Nanobody design against a Vibrio DUF952 domain-containing protein

Target: MLYHLLTKDDYRKYESTEYYKPASFKNDGFIHLAYKEQVQKILDCFFVGVNEVYLLEIDINAVAQSLKDEPPAGIVDNGVLYPHLYSPLWKQAVVKTIRLVTDSAGALKANL

Starting nanobody, numbered sequentially: EVQLVESGGGQVETGGSLRLSCQASGSTFSDFLMAWFRQRPGKEREFVATIQPDGGGTTYGSSVKGRFTISRDNAKSTVYLQMNSLKPEDTAVYYCYASNLTTKSWGQGTQVTVSS

A model of the two together, with the target as the first chain:
């Protein structure tokens, strides 16, 4: 399974389309995805101060022809690769949506 | 590594406006989430606003939503905080923050003082 993380506002945009493109798609040409074990790191690094996040759980087989594991942008010290989707996200490739809210300590936990 | 330098702080009367800037150097700016935090007198550092690397997603703390606007100019490696309708409780040191998968960095802060 693959994951894509959205703010509430971006989730609203996702809901209204058959094929979703985040704002970054225009410049990057791909959508940033994550494996299960990478989700918490993305929450910690890119969702600072955010109290509500939507995780799109994506069937890897539905998007496989457009997937490429690549280094994240910037400095890559340890060779960790992240899945990049080189197409719009077809809504039917999403098998489940998980709503995360901050816990009593103010932390977002993936709990996957 | 990324270095962050804030500017634009100062004194302003209640109801006034200020615009903070944070200049980044040393790494590719467009790879970073950028945020503003503040530390009010006698309080812990608190979240103010954040903006996604591509400028698409923004989030605000409840006490500043509707009055403050975060924005970024990736060509200039700069993030901004437009602060409108300022109140005495907005008096704080404001800190710029950058984060990506490998790097987290703080600026040294800029003082904002809002007088009655």
């Amino acid at each position: 399974m693959l994951y894509h993380l959205l703010t509430k506002d971006d989730y609203r945009k996702y809901e209204s389309t058959e094929y979703y493109k985040p704002a970054s798609f225009k410049n990057d040409g791909f959508i940033h995805l994550a494996y299960k074990e990478q989700v918490q790191k993305i929450l910690d690094c890119f969702f600072v101060g955010v109290n509500e996040v939507y995780l799109l759980e994506i069937d890897i087989n539905a998007v496989a022809q457009s997937l490429k594991d690549e280094p994240p942008a910037g400095i890559v010290d340890n060779g960790v690769l992240y899945p990049h989707l080189y197409s719009p996200l077809w809504k039917q490739a999403v098998v489940k949506t998980i709503r995360l809210v901050t816990d009593s300590a103010g932390a977002l936990k993936a709990n996957l | 590594e990324v270095q962050l330098v804030e500017s634009g702080g100062g004194q302003v009367e209640t109801g006034g406006s200020l615009r903070l800037s944070c200049q980044a150097s040393g790494s590719t700016f467009s790879d970073f989430l950028m945020a503003w935090f503040r530390q009010r007198p006698g309080k812990e550092r608190e979240f103010v606003a954040t903006i996604q690397p591509d400028g698409g997603g923004t989030t605000y703390g409840s006490s500043v939503k509707g009055r403050f606007t975060i924005s970024r100019d990736n060509a200039k490696s700069t993030v901004y905080l437009q602060m409108n309708s300022l109140k005495p409780e907005d008096t704080a040191v404001y800190y710029c923050y950058a984060s990506n998968l490998t790097t987290k960095s703080w600026g040294q802060g800029t003082q904002v003082t809002v007088s009655s």

All structures and changes in binding described here are computed, not measured.

1. The first round makes Ser99→Asn in the binder's CDR3, where serine hydrogen-bonds to the backbone of target Cys45. With this mutation, the binder is predicted to grip far more loosely than the starting baseline. No reliable pose emerges; the longer amide may not fit so close to the target backbone.

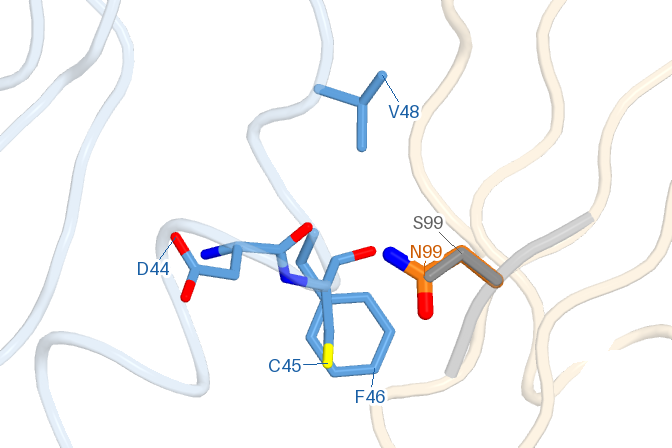
Ser99→Asn laid onto the earlier pose near target Cys45 and Phe46, with the old side chain gray, the new orange and target residues blue. The close-ups each come from a single predicted structure, whose polar contacts are dashed; only those that persist from model to model count as bonds in the text.

2. Gln52→Val in CDR2 accompanies Asn100→Gln in CDR3. Gln52 hydrogen-bonds to the backbone of target Phe46, and Asn100 packs against that residue. The variant is expected to bind far less tightly than the baseline. Its placement is uncertain. Valine cannot make glutamine's hydrogen bond, though either mutation could be responsible.

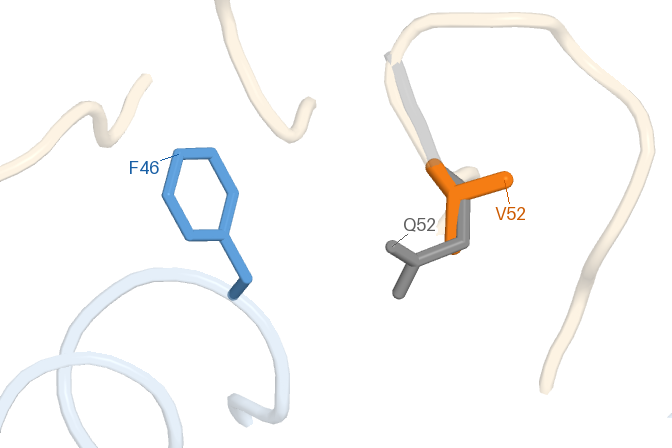
Gln52→Val laid onto the earlier pose beside target Phe46.

3. Asp31→Tyr in CDR1 joins Gly56→Tyr in CDR2. Asp31 rests on target Ala73 and hydrogen-bonds to the Gly74 backbone, while Gly56 grazes target Ala23. The pair seems to enhance predicted affinity and becomes the baseline. Tyr31 lies against Ala73 and Gly74, Tyr56 finds no lasting contact, and binder Asp54 stops packing on Ala23. A ring plausibly suits those small loop residues, but neither mutation is tested alone.

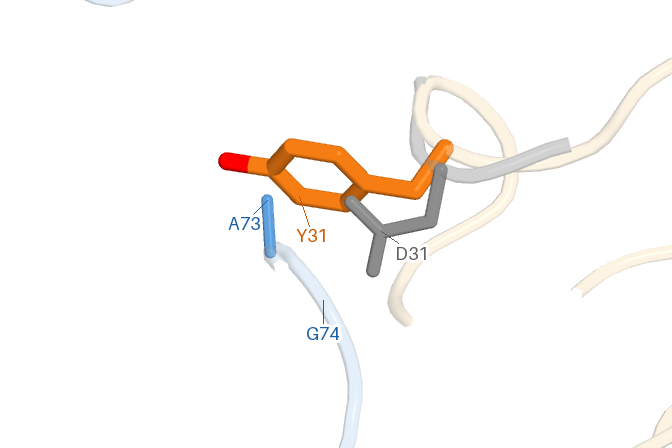
Asp31→Tyr beside target Ala73 and Gly74.

4. Leu33→Val in CDR1 comes with Pro53→Val in CDR2. Both original residues pack on target Phe46, and Leu33 also reaches target Val48. Once both are changed, the modelled grip is looser than the baseline's. Val33 keeps only Phe46 and Val53 has no stable contact, so thinner cover of this hydrophobic patch is the likely cost.

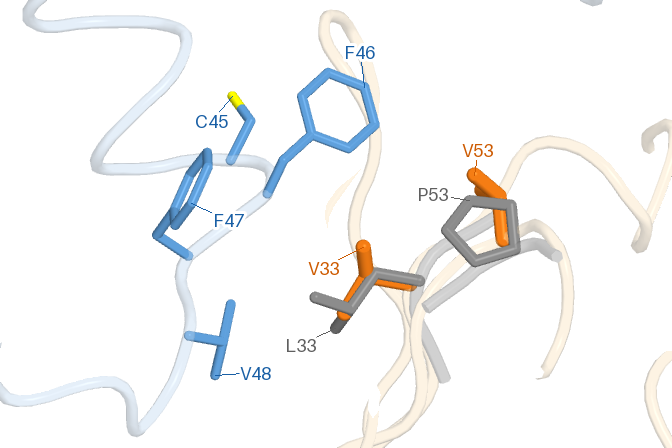
Leu33→Val and Pro53→Val near target Phe46 and Val48.

5. This round combines Thr28→His in CDR1 with Ser99→Ala, Asn100→Ser and Thr102→Asn in CDR3. On the target, Thr28 packs on Gly74, Ser99 bonds to the Cys45 backbone, Asn100 brushes Cys45, Phe46 and Ile75, and Thr102 packs on Ile75. The variant should, by prediction, bind far less tightly than the baseline. His28, Ala99 and Ser100 make only glancing contact, and Asn102 trades Ile75 for a hydrogen bond to target Asn78. Binder Leu33 and Leu101 lose Val48 and Ile75 respectively, although binder Phe47 gains Val48. The lost serine bond and packing probably outweigh these gains.

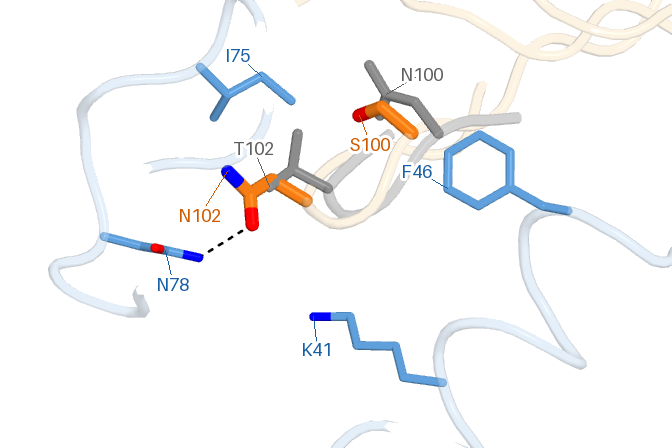
Thr102→Asn and Asn100→Ser near target Phe46, Ile75 and Asn78.

6. Leu33→Phe enlarges the binder side chain on target Phe46 and Val48. It appears to diminish computed affinity. The ring keeps both partners and adds target Phe47, while binder Thr59 gains target Thr7, so the contacts do not explain the decline.

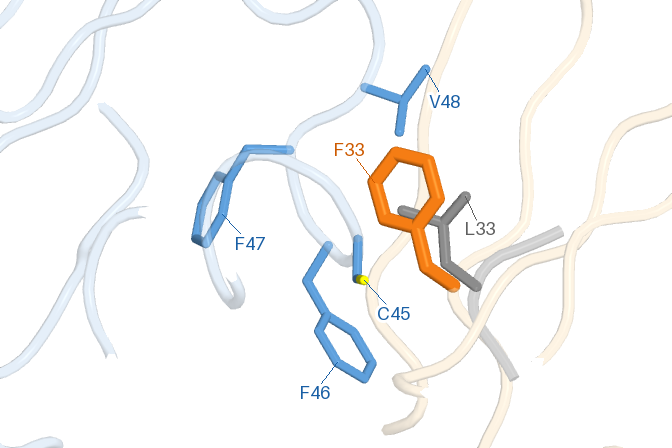
Leu33→Phe beside target Phe46, Phe47 and Val48.

7. Thr50→Tyr replaces a small CDR2 residue packed on target Val48. After this mutation, the binder is predicted to hold the target far more loosely than the baseline does. No dependable pose is found, perhaps because there is too little room for a ring.

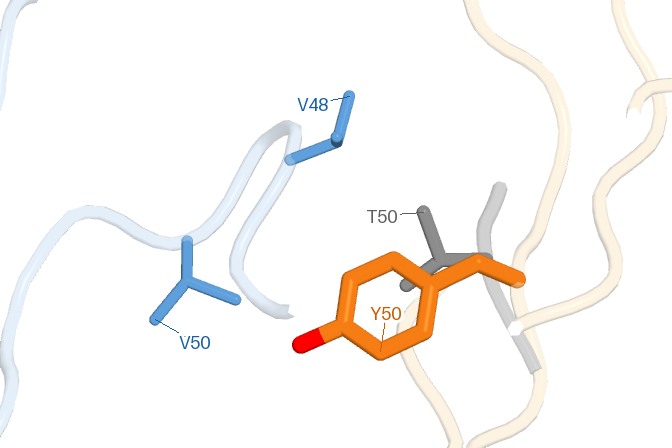
Thr50→Tyr near target Val48 and Val50.

8. Leu101→Trp alters a CDR3 residue that nestles among target Cys45, Phe46, Pro72, Ile75 and Tyr82, with a backbone hydrogen bond to target Lys41. The variant is expected to bind much less tightly than the baseline. Tryptophan keeps the bond and packs on Lys41, but loses Cys45 and Ile75. The rigid indole probably fits this pocket less well than leucine.

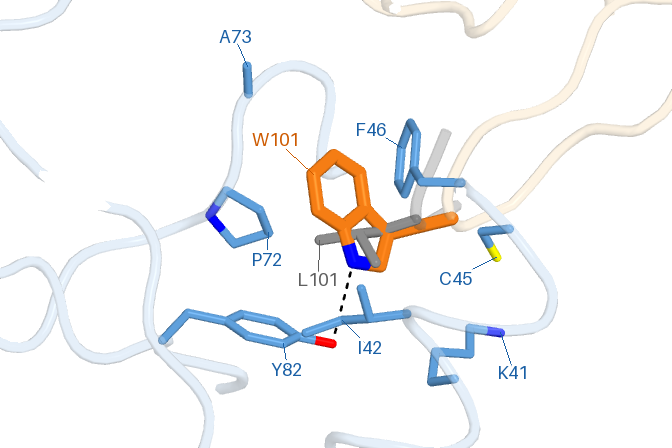
Leu101→Trp among target Lys41, Cys45, Phe46, Pro72 and Tyr82.

9. Thr59→Val swaps a hydroxyl for a methyl where CDR2 meets target Val50. It seems to leave predicted affinity intact, and the baseline stays. The similarly shaped valine keeps that packing, suggesting the hydroxyl is dispensable, and binder Thr50 gains a hydrogen bond to the target Val48 backbone.

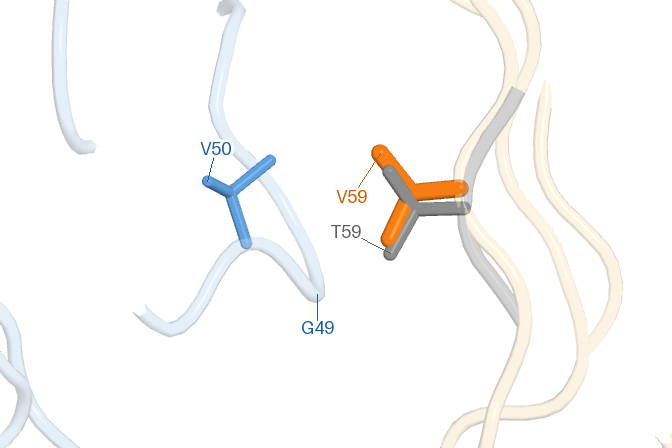
Thr59→Val beside target Gly49 and Val50.

10. Leu33→Lys is paired with Asp54→Ser in CDR2. Leu33 covers target Phe46 and Val48, while Asp54 only skims target Ala23 and Ser24. Once these are made, the modelled grip is far looser than the baseline's. No credible pose results. A charge on the hydrophobic patch is the likelier cause, though it is not isolated.

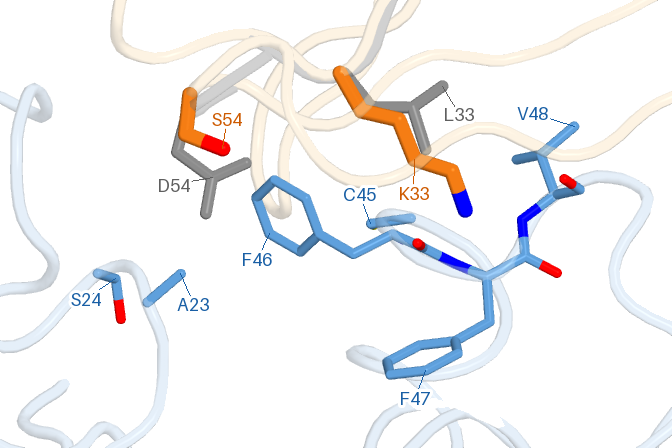
Leu33→Lys and Asp54→Ser laid onto the earlier pose near target Ala23, Ser24, Phe46 and Val48.

11. Tyr31→Asp, Gln52→Leu, Asp54→Ser and, in CDR3, Thr103→Gly come together. Tyr31 packs on target Ala73 and Gly74, Gln52 bonds to the target Phe46 backbone, Asp54 skims target Ala23 and Ser24, and Thr103 has no stable partner. The variant is predicted to bind less tightly than the baseline. Asp31 keeps only Ala73, Leu52 and Ser54 merely brush Phe46 and Ser24 respectively, and Gly103 stays unengaged. Losing the ring and the hydrogen bond may both contribute.

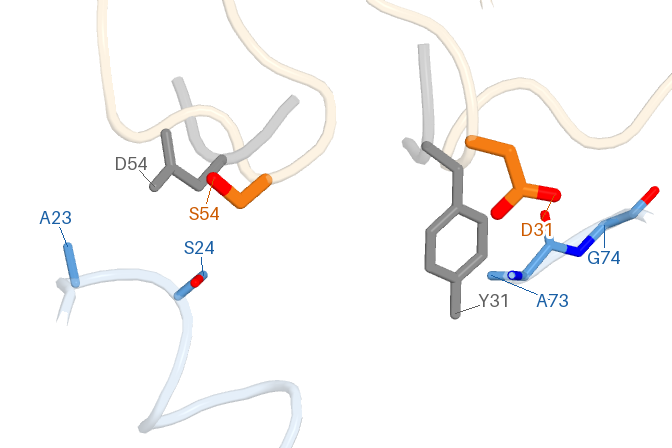
Tyr31→Asp and Asp54→Ser near target Ala23, Ser24, Ala73 and Gly74.

12. Thr28→Ser trims a methyl from the binder residue resting on target Gly74. Computed affinity appears unchanged, and the baseline is kept. Serine retains the packing and adds a hydrogen bond to the Gly74 backbone, which may be too exposed to water to count for much.

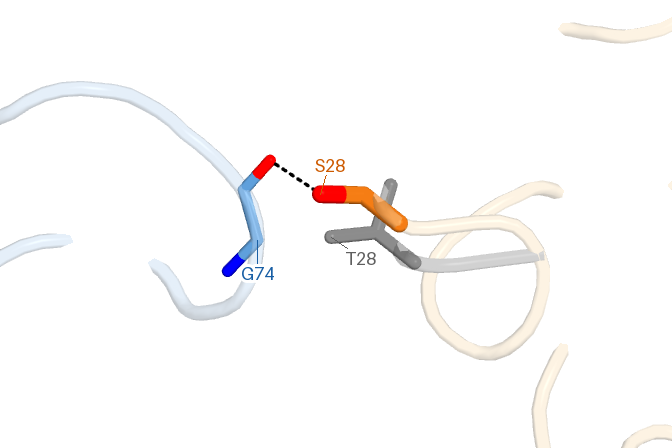
Thr28→Ser beside target Gly74.

13. Asp54→Phe replaces the binder's acid at the edge of target Ala23 and Ser24. With it, the binder is predicted to grip more tightly, and this becomes the baseline. Phe54 itself has no persistent contact, but binder Tyr56 now packs on Ser24. The benefit may be indirect, through loop shape; charge removal alone is an uncertain explanation, since both Ser54 variants fared worse.

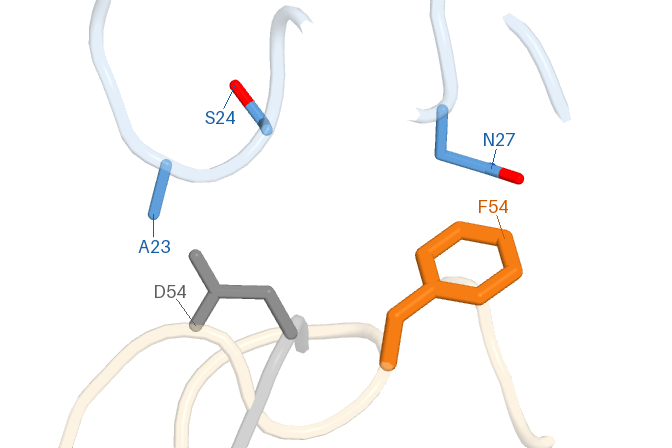
Asp54→Phe near target Ala23, Ser24 and Asn27.

14. This round makes Leu33→Asn, Gly55→Asp, Tyr56→Gly and Thr103→Ser. Leu33 packs on target Phe46 and Val48, and Tyr56 on target Ala23, Ser24 and Asn27; Gly55 and Thr103 have no regular partners. The variant is expected to bind less tightly than the baseline. Asn33 and binder Thr50 lose Val48, while Gly56 and Ser103 make no steady contact. Asp55 hydrogen-bonds to Ser24 but approaches the like charge of target Asp10. Repulsion and the polar residue at 33 plausibly outweigh new packing by binder Phe54, Tyr97 and Ser99.

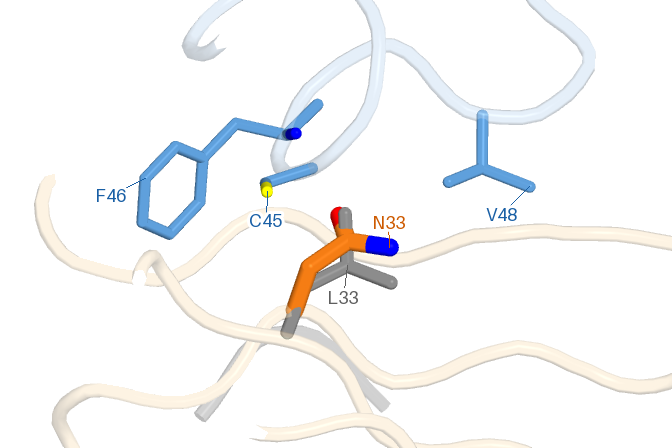
Leu33→Asn near target Phe46 and Val48.

15. Leu33→Phe is tried with Phe54 now present, again replacing the leucine on target Phe46 and Val48. It seems to diminish predicted affinity sharply. The ring adds target Phe47 and binder Tyr97 gains Val48, but binder Thr28 loses target Gly74 and binder Thr50 loses Val48. The extra bulk may shift how the binder sits.

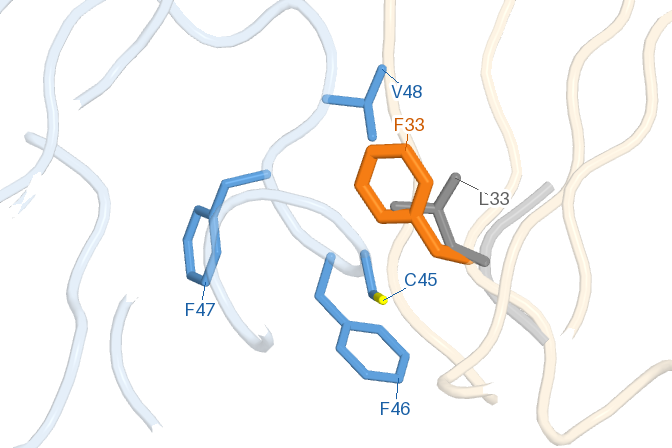
Leu33→Phe among target Cys45, Phe46, Phe47 and Val48.

16. Thr28→Ser, Leu33→Phe, Tyr56→Gly and Thr102→Val are combined. On the target, Thr28 touches Gly74, Leu33 covers Phe46 and Val48, Tyr56 lies on Ala23, Ser24 and Asn27, and Thr102 meets Ile75. Once all are made, the modelled grip is tighter than the baseline's, and they are kept. Ser28 bonds to the Gly74 backbone, Phe33 adds target Phe47, Gly56 grazes target Asp10 and Ala23, and Val102 keeps Ile75. Binder Thr50 loses Val48, but Tyr31 gains hydrogen bonds to target Asn27 and Asp28. No single mutation can be credited; the others may let the binder settle around Phe33.

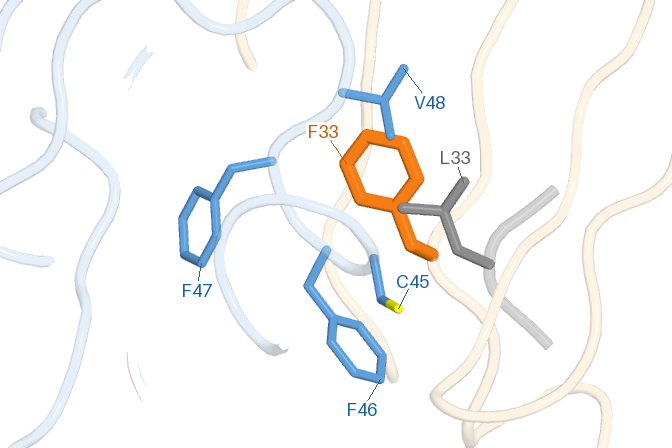
Leu33→Phe against target Phe46, Phe47 and Val48.

The best design is that of round 16, carrying Thr28→Ser, Asp31→Tyr, Leu33→Phe, Asp54→Phe and Thr102→Val. It has a confidently modelled interface and is predicted to bind far more tightly than the start.

Final sequence: EVQLVESGGGQVETGGSLRLSCQASGSSFSYFFMAWFRQRPGKEREFVATIQPFGGGTTYGSSVKGRFTISRDNAKSTVYLQMNSLKPEDTAVYYCYASNLVTKSWGQGTQVTVSS

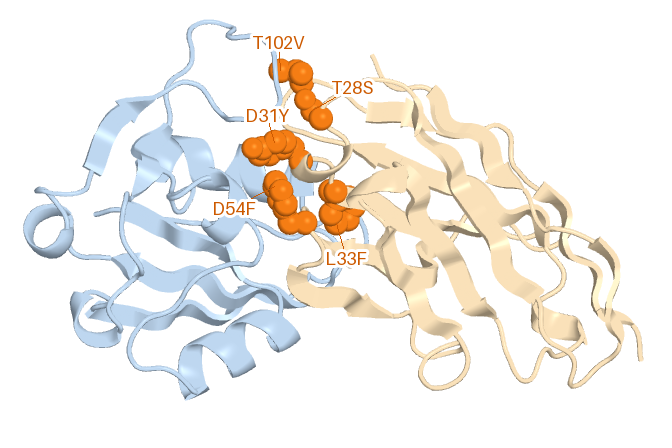
The final complex, with the target pale blue, the binder pale orange and side chains that differ from the start as orange spheres.

The predictions favor hydrophobic cover of target Phe46 and Val48, supplied by binder position 33, Pro53 and Tyr97, with leucine at 101 in the pocket by target Pro72 and Tyr82. Leucine is the safer choice at 33, since phenylalanine succeeds only alongside other mutations. Binder Ser99 and Gln52 are worth keeping for their hydrogen bonds to the target backbone at Cys45 and Phe46.

Around this core, the models favor binder Tyr31 on target Ala73 and Gly74, and Phe54, which finally packs on target Ala23, Ser24 and Asn27. Serine or threonine suits binder position 28, and threonine or valine suits 59 and 102. They disfavor greater bulk at 50, 99 and 101 and, on the weaker evidence of combined mutations, small, polar or charged residues at 33 and an acid at 55 near target Asp10.